Biochemist: Which surface of the target, a gammaproteobacterial thioredoxin, does this nanobody cover?

Target: MHLVCSHCGAINRSPDDKDISAAKCGKCQEPIYSNSPIDLNDNTFYRYIEKNDLPVIVDFWASWCGPCKAMAPTFEKVASESDSILFAKVNTENAPSVSADAVIRSIPTLIFFHKGREIDRISGGLGEMQLKQWIMQSISKLGE

Starting nanobody: EVQLVESGGGLVQAGGSLRLSCVASGIDVSRALLAWYRQPPGNERDWVATIHRRWKAYADSVKGRFTVSRDNAKNTLYLQMNSLEPEDTATYYCWDYKNEIWGQGTLVTVSS

Predicted starting complex, target first:
Amino acid sequence: MHLVCSHCGAINRSPDDKDISAAKCGKCQEPIYSNSPIDLNDNTFYRYIEKNDLPVIVDFWASWCGPCKAMAPTFEKVASESDSILFAKVNTENAPSVSADAVIRSIPTLIFFHKGREIDRISGGLGEMQLKQWIMQSISKLGE
Amino acid sequence: EVQLVESGGGLVQAGGSLRLSCVASGIDVSRALLAWYRQPPGNERDWVATIHRRWKAYADSVKGRFTVSRDNAKNTLYLQMNSLEPEDTATYYCWDYKNEIWGQGTLVTVSS
């Protein structure tokens, strides 16, 4: 499978059965996979969403958004528990083109992407159980 | 090569129980994102349950009656089905999201 390096953006091929948490980027030698959500902006978003073979969950947030900040520790924790799903965040203050293209009308909004395509979205702050359930339901749509 | 092999299906009376097994090879069940689906006769394949590490989710129609689990030593995924109803009659499949691999299926028939 193909993965986009979380540090330099290079596309790497990884065996499907390997633990990606230990894999290093062939270009920059940094870990390909991050145990925490990575920051995306207008320059890095589309490559990351389109060129990863794993699904990408993106948290659209802003620094003035209380519910966004309240959810952030939960999003971090859930991201640390899975290496089969990629987690990213977009600060809407610093990514106006991406936010407009995604039609972000309220925050926080979570969008589940797979190979450049939006599979599902949900708005509002989620607890840990709700977030995991939404992720698992979004995954199930890939088996349909 | 990744392979998934389901077993444990059969004929059971309404209210009864069955445990389905999915033996995996070529993947590590302890880390994989695996799901159970079912296809009722003449219908589309429906999601039943998903397991990923310690995360579990269930379709509303089976919640409280079905439990997904695994045995890492046997590299096997399980679906414990209790309080079976005629509407649960279907061919049950396990699915590996990452490799996009399906098993061959195992038939469950629930009689009234």

Structural biologist: Mainly the target's C-terminal helix and its neighboring stretch around E81 to D83. Binder W55 lies between them, T50 and A57 rest against target M136, and L33 and W95 meet target I139. Binder R53 pairs with target D83. All structures and binding effects here are computed estimates, untested by experiment.

Biochemist: In the first round, is D28->N/I51->L harmful or helpful?

Structural biologist: Helpful, the predictions suggest, so it becomes the baseline, the design we build on and compare against. Neither position holds a steady target contact before or after, so the benefit may be indirect. Elsewhere, binder A57 and the Y58 backbone gain contacts with target Q133, while Y97 loses its hydrogen bond to target H114.

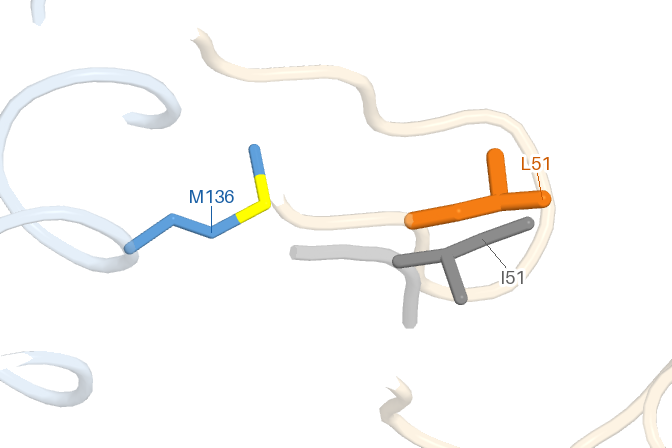
I51->L near target M136, with the old side chain gray, the new one orange and target residues blue. Here and below, any dashes link polar atoms that lie close in one sampled model; the text follows the consensus of the predictions, so the two can differ.

Biochemist: True or false: H52->Y/K56->Y strengthens binding.

Structural biologist: False; predicted binding gets much weaker. In CDR2, H52 hydrogen-bonds to target S82, and K56 grazes the helix. The variant has no reliable placement, so I can't apportion the blame between the substitutions.

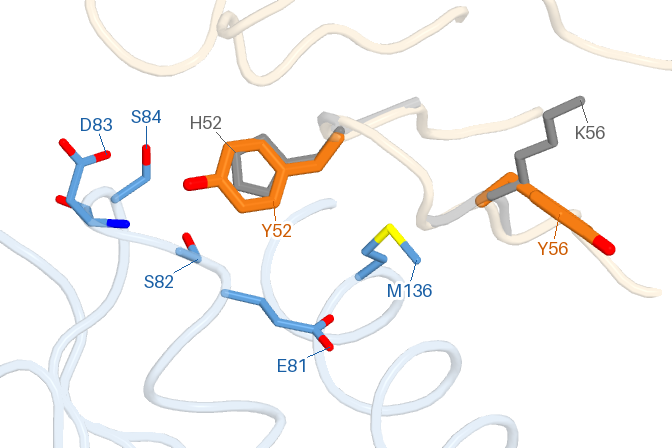
H52->Y/K56->Y overlaid on the baseline pose, with target E81 to S84 and M136.

Biochemist: Should H52->Y alone be considered a gain-of-binding variant?

Structural biologist: No, it is predicted to lose binding. The nanobody sits differently, with Y52 against target I139 in place of histidine's bond to S82.

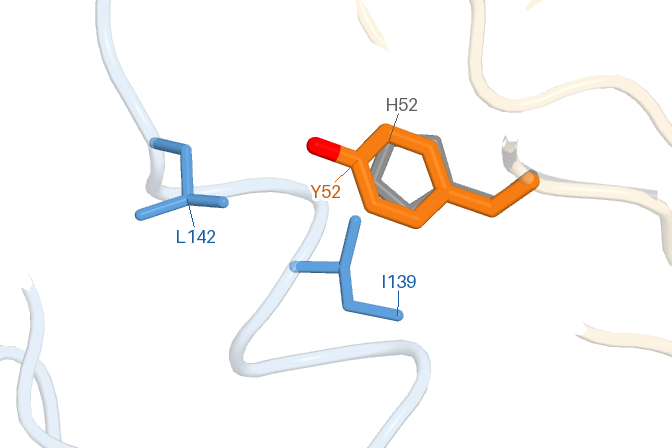
H52->Y with target I139 and L142, the old binder overlaid on the new pose.

Biochemist: With L33->T/H52->Y, is binding lost?

Structural biologist: Yes, modelled binding declines sharply, and no convincing arrangement emerges. Threonine is shorter and more polar than this CDR1 leucine, so it may cover target I139 poorly, compounding the substitution at binder position 52.

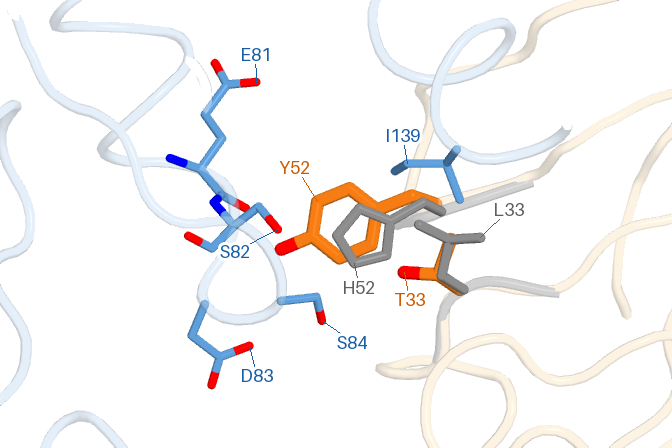
L33->T/H52->Y overlaid on the baseline pose, with target E81 to S84 and I139.

Biochemist: Is A57->L predicted to strengthen or weaken binding?

Structural biologist: To weaken it greatly. This CDR2 alanine fits against target Q133 and M136. Leucine may be too bulky there, though the variant's placement is uncertain.

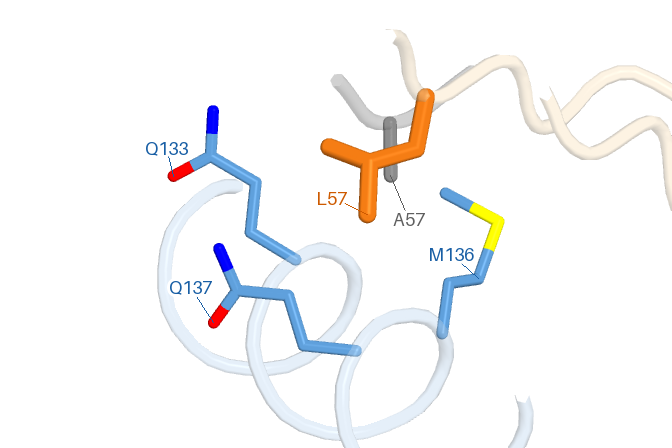
A57->L with target Q133, M136 and Q137.

Biochemist: Were the binder to carry H52->Y/Y97->H, how would it fare?

Structural biologist: Likely far worse than the baseline, with no dependable docking predicted. Y97 in CDR3 lies against target P55 and I139 and hydrogen-bonds to the S84 backbone. Histidine may not span these, but this pair doesn't isolate it.

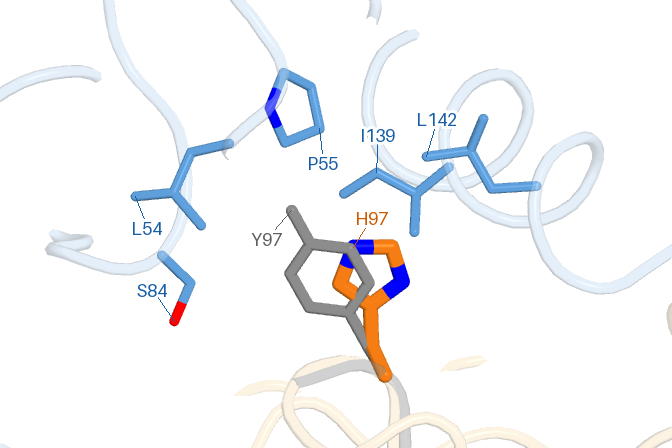
Y97->H overlaid on the baseline pose, with target P55, S84 and I139.

Biochemist: Is R53->M harmful or helpful?

Structural biologist: Very harmful in the prediction, which leaves the complex ill-defined. Methionine is long but uncharged, so losing arginine's salt bridge to target D83 is a plausible cause.

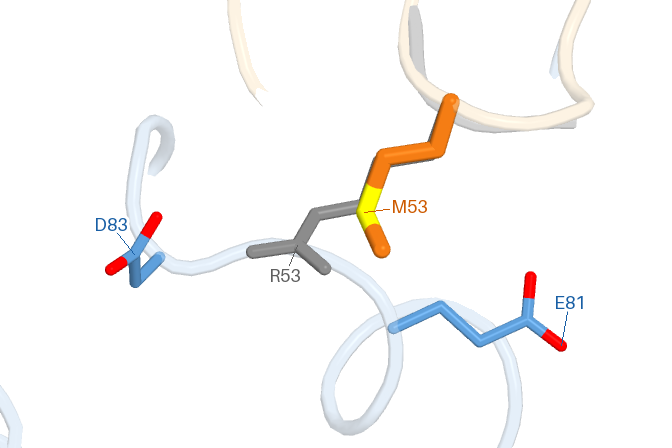
R53->M overlaid on the baseline pose, with target E81 and D83.

Biochemist: True or false: A57->D/W95->R strengthens binding.

Structural biologist: False; computed binding is far weaker, without a settled orientation. A57 meets target Q133 and M136, and W95 covers target I139, L142 and G143. Either new charge could suit this largely nonpolar face badly.

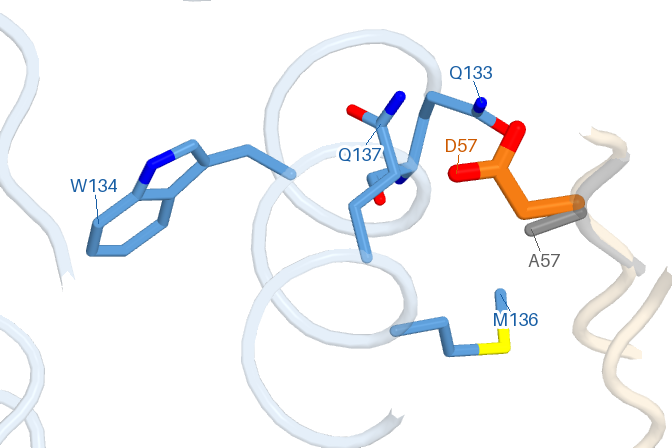
A57->D overlaid on the baseline pose, with target Q133, M136 and Q137.

Biochemist: Should K56->Y alone count as a gain-of-binding variant?

Structural biologist: Yes, it gains predicted binding and joins the baseline. Tyrosine only brushes target M136, which explains little. Elsewhere, binder K98 gains a hydrogen bond to the target's D16 backbone, while binder Y58 loses its bond to Q133.

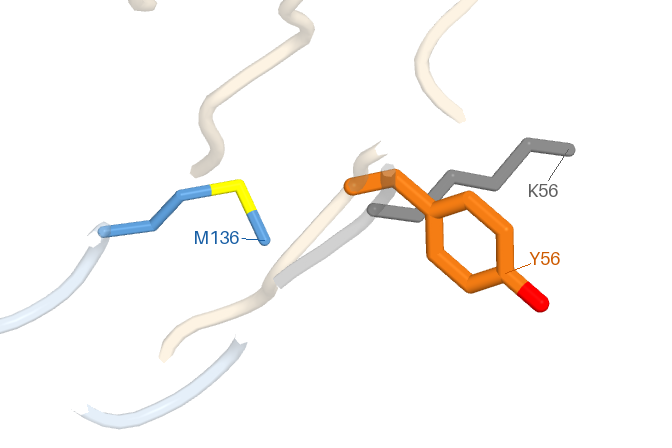
K56->Y with target M136.

Biochemist: With H52->Y/N99->T, is binding lost?

Structural biologist: No, it's gained in the model, and both substitutions carry forward. Y52 keeps the hydrogen bond to target S82, adds others to D83 and the D83 and S84 backbone, and nestles against M136. Binder N99 skims target D16, whereas T99 has no lasting contact. Yet N99->T is all that separates this design from the second round's, so it apparently lets the tyrosine fit; the contacts don't show how.

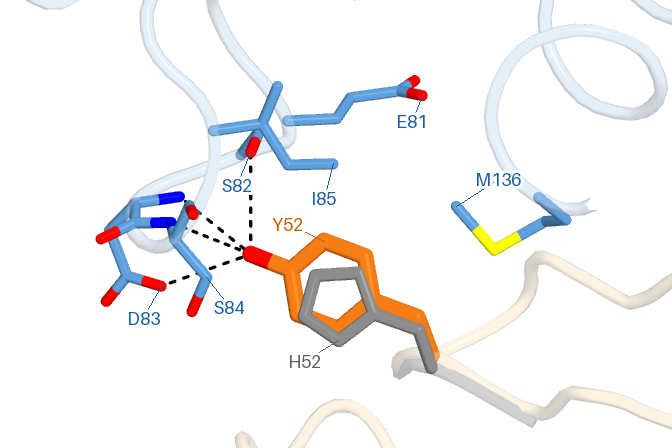
H52->Y with target E81 to I85 and M136.

Biochemist: Is L33->T/Y97->H predicted to strengthen or weaken binding?

Structural biologist: To weaken it severely, leaving no trustworthy placement. L33 touches target I139, and Y97 now covers target L54, P55, I139 and L142. Both replacements are smaller and more polar, probably stripping cover from that hydrophobic patch.

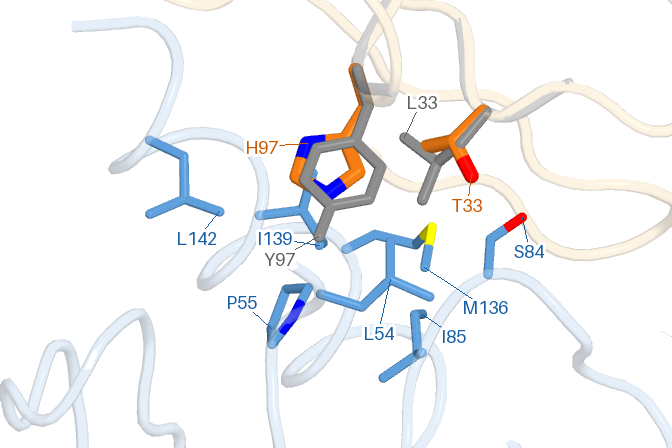
L33->T/Y97->H overlaid on the baseline pose, with target L54, P55, I139 and L142.

Biochemist: How would a binder carrying R53->M/Y97->H fare?

Structural biologist: It is expected to bind far worse, and its position is unresolved. Besides shrinking the ring at binder position 97, this removes the arginine that engages target D83 and the E81 backbone. Either loss could matter.

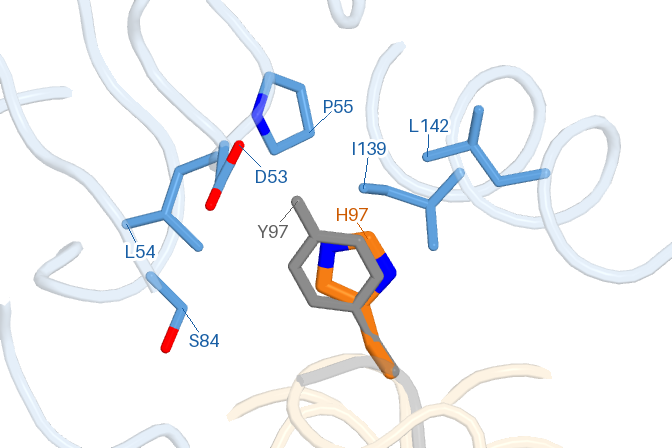
Y97->H overlaid on the baseline pose, with target L54, P55, I139 and L142.

Biochemist: Is L51->I/A57->M harmful or helpful?

Structural biologist: Strongly harmful, by prediction, with no clear docking. Binder L51 makes no steady contact, while A57 adjoins target M136. I suspect crowding by methionine, but can't exclude the reversion to isoleucine.

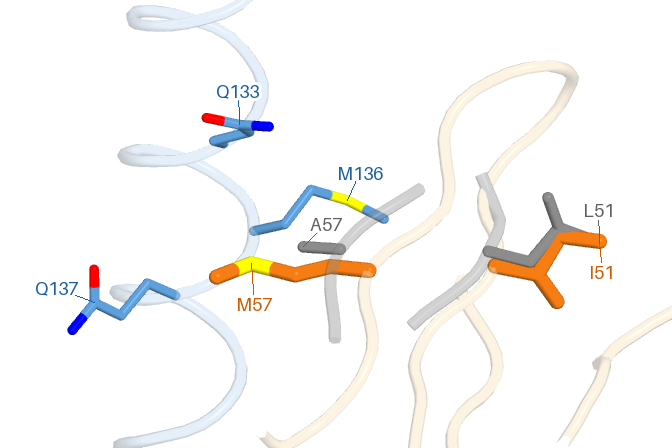
L51->I/A57->M with target Q133, M136 and Q137.

Biochemist: True or false: A57->L strengthens binding on the present baseline.

Structural biologist: False; modelled binding gets much weaker. Leucine reaches target Q133 and Q137 as well as M136, but binder W47 loses Q137, and R53 loses its bond to the target's E81 backbone. The added bulk seems to displace its neighbors.

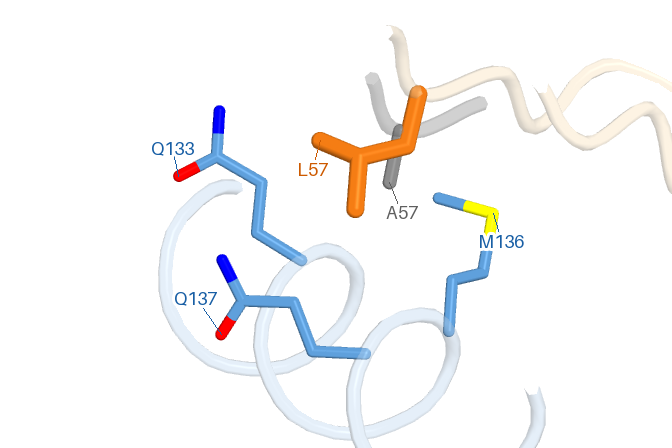
A57->L with target Q133, M136 and Q137.

Biochemist: Should Y58->D/Y97->F be considered a gain-of-binding variant?

Structural biologist: No, the predicted loss is large, and the nanobody shifts. Aspartate gives up Y58's faint contact with target Q137, and F97 meets target M136 instead of tyrosine's patch. The new charge, the missing hydroxyl or both could be responsible.

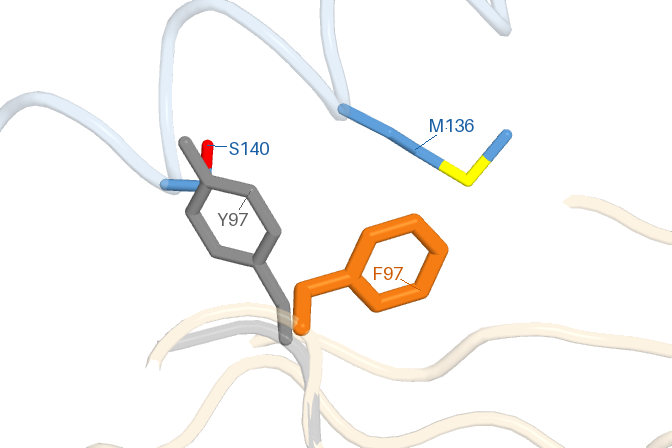
Y97->F with target M136 and S140, the old binder overlaid on the new pose.

Biochemist: With W55->Y/K98->Y, is binding lost?

Structural biologist: Yes, computed binding falls steeply, with no credible complex. K98 has only glancing contacts, but W55 spans target V78, E81, S82, K132, I135 and M136 and hydrogen-bonds to E81. Tyrosine may underfill that pocket, although neither substitution appears alone.

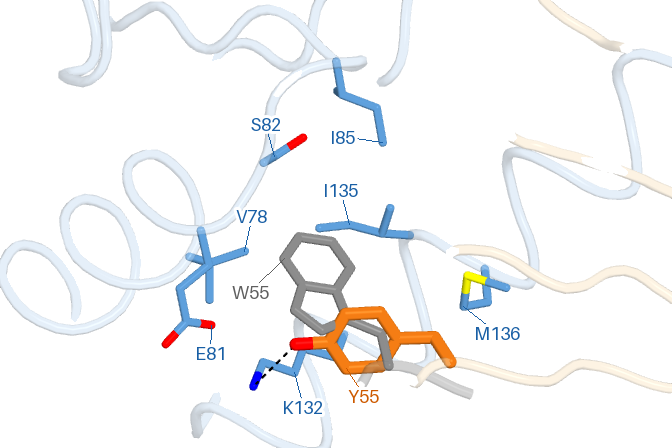
W55->Y with target V78, E81, S82, K132, I135 and M136.

Biochemist: Is Y97->H alone predicted to strengthen or weaken binding?

Structural biologist: To weaken it greatly. Histidine retains target L142 but loses L54, P55 and I139, and binder W55 stops packing against target E81. Tyrosine's reach appears important.

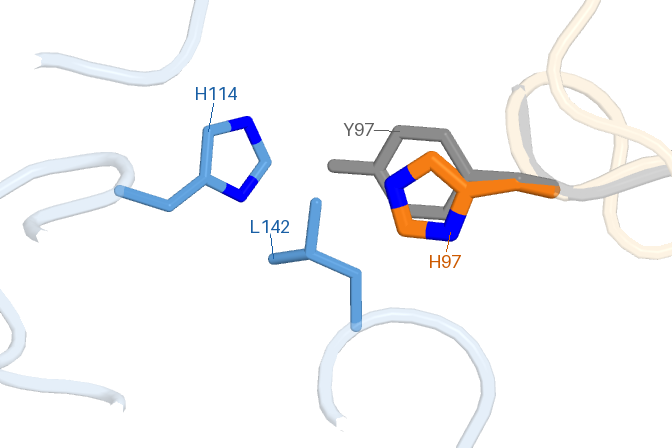
Y97->H with target H114 and L142, the old binder overlaid on the new pose.

Biochemist: Which design comes out best?

Structural biologist: D28->N/I51->L/H52->Y/K56->Y/N99->T, predicted to bind far better than the start, with a confidently modelled interface.

Its sequence: EVQLVESGGGLVQAGGSLRLSCVASGINVSRALLAWYRQPPGNERDWVATLYRRWYAYADSVKGRFTVSRDNAKNTLYLQMNSLEPEDTATYYCWDYKTEIWGQGTLVTVSS

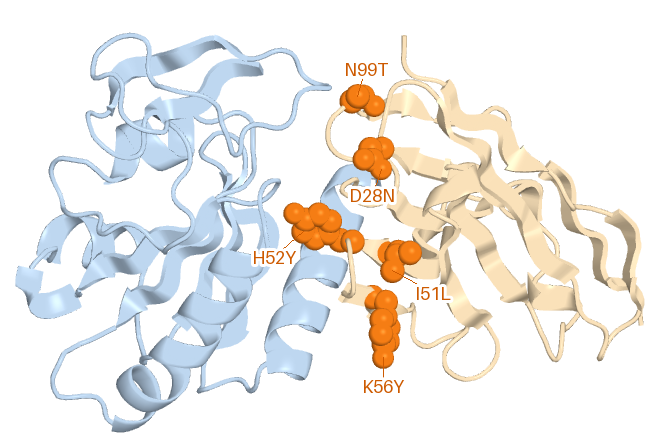
The final complex, target pale blue and binder pale orange, with side chains that differ from the start as orange spheres.

Biochemist: So what does this target want from a binder?

Structural biologist: The predictions favor hydrophobic cover along its C-terminal helix: counting sequentially along each chain, binder W55 in the pocket beside target M136, and binder L33, W95 and Y97 around target I139. At the target's E81 to S84 stretch, they favor a positive charge at binder position 53 and a hydrogen-bonding tyrosine at 52, which helps only in the design also carrying Y56 and T99. They favor keeping binder position 57 small, and disfavor adding charge against the helix, neutralizing R53 or shrinking the interface's aromatic side chains.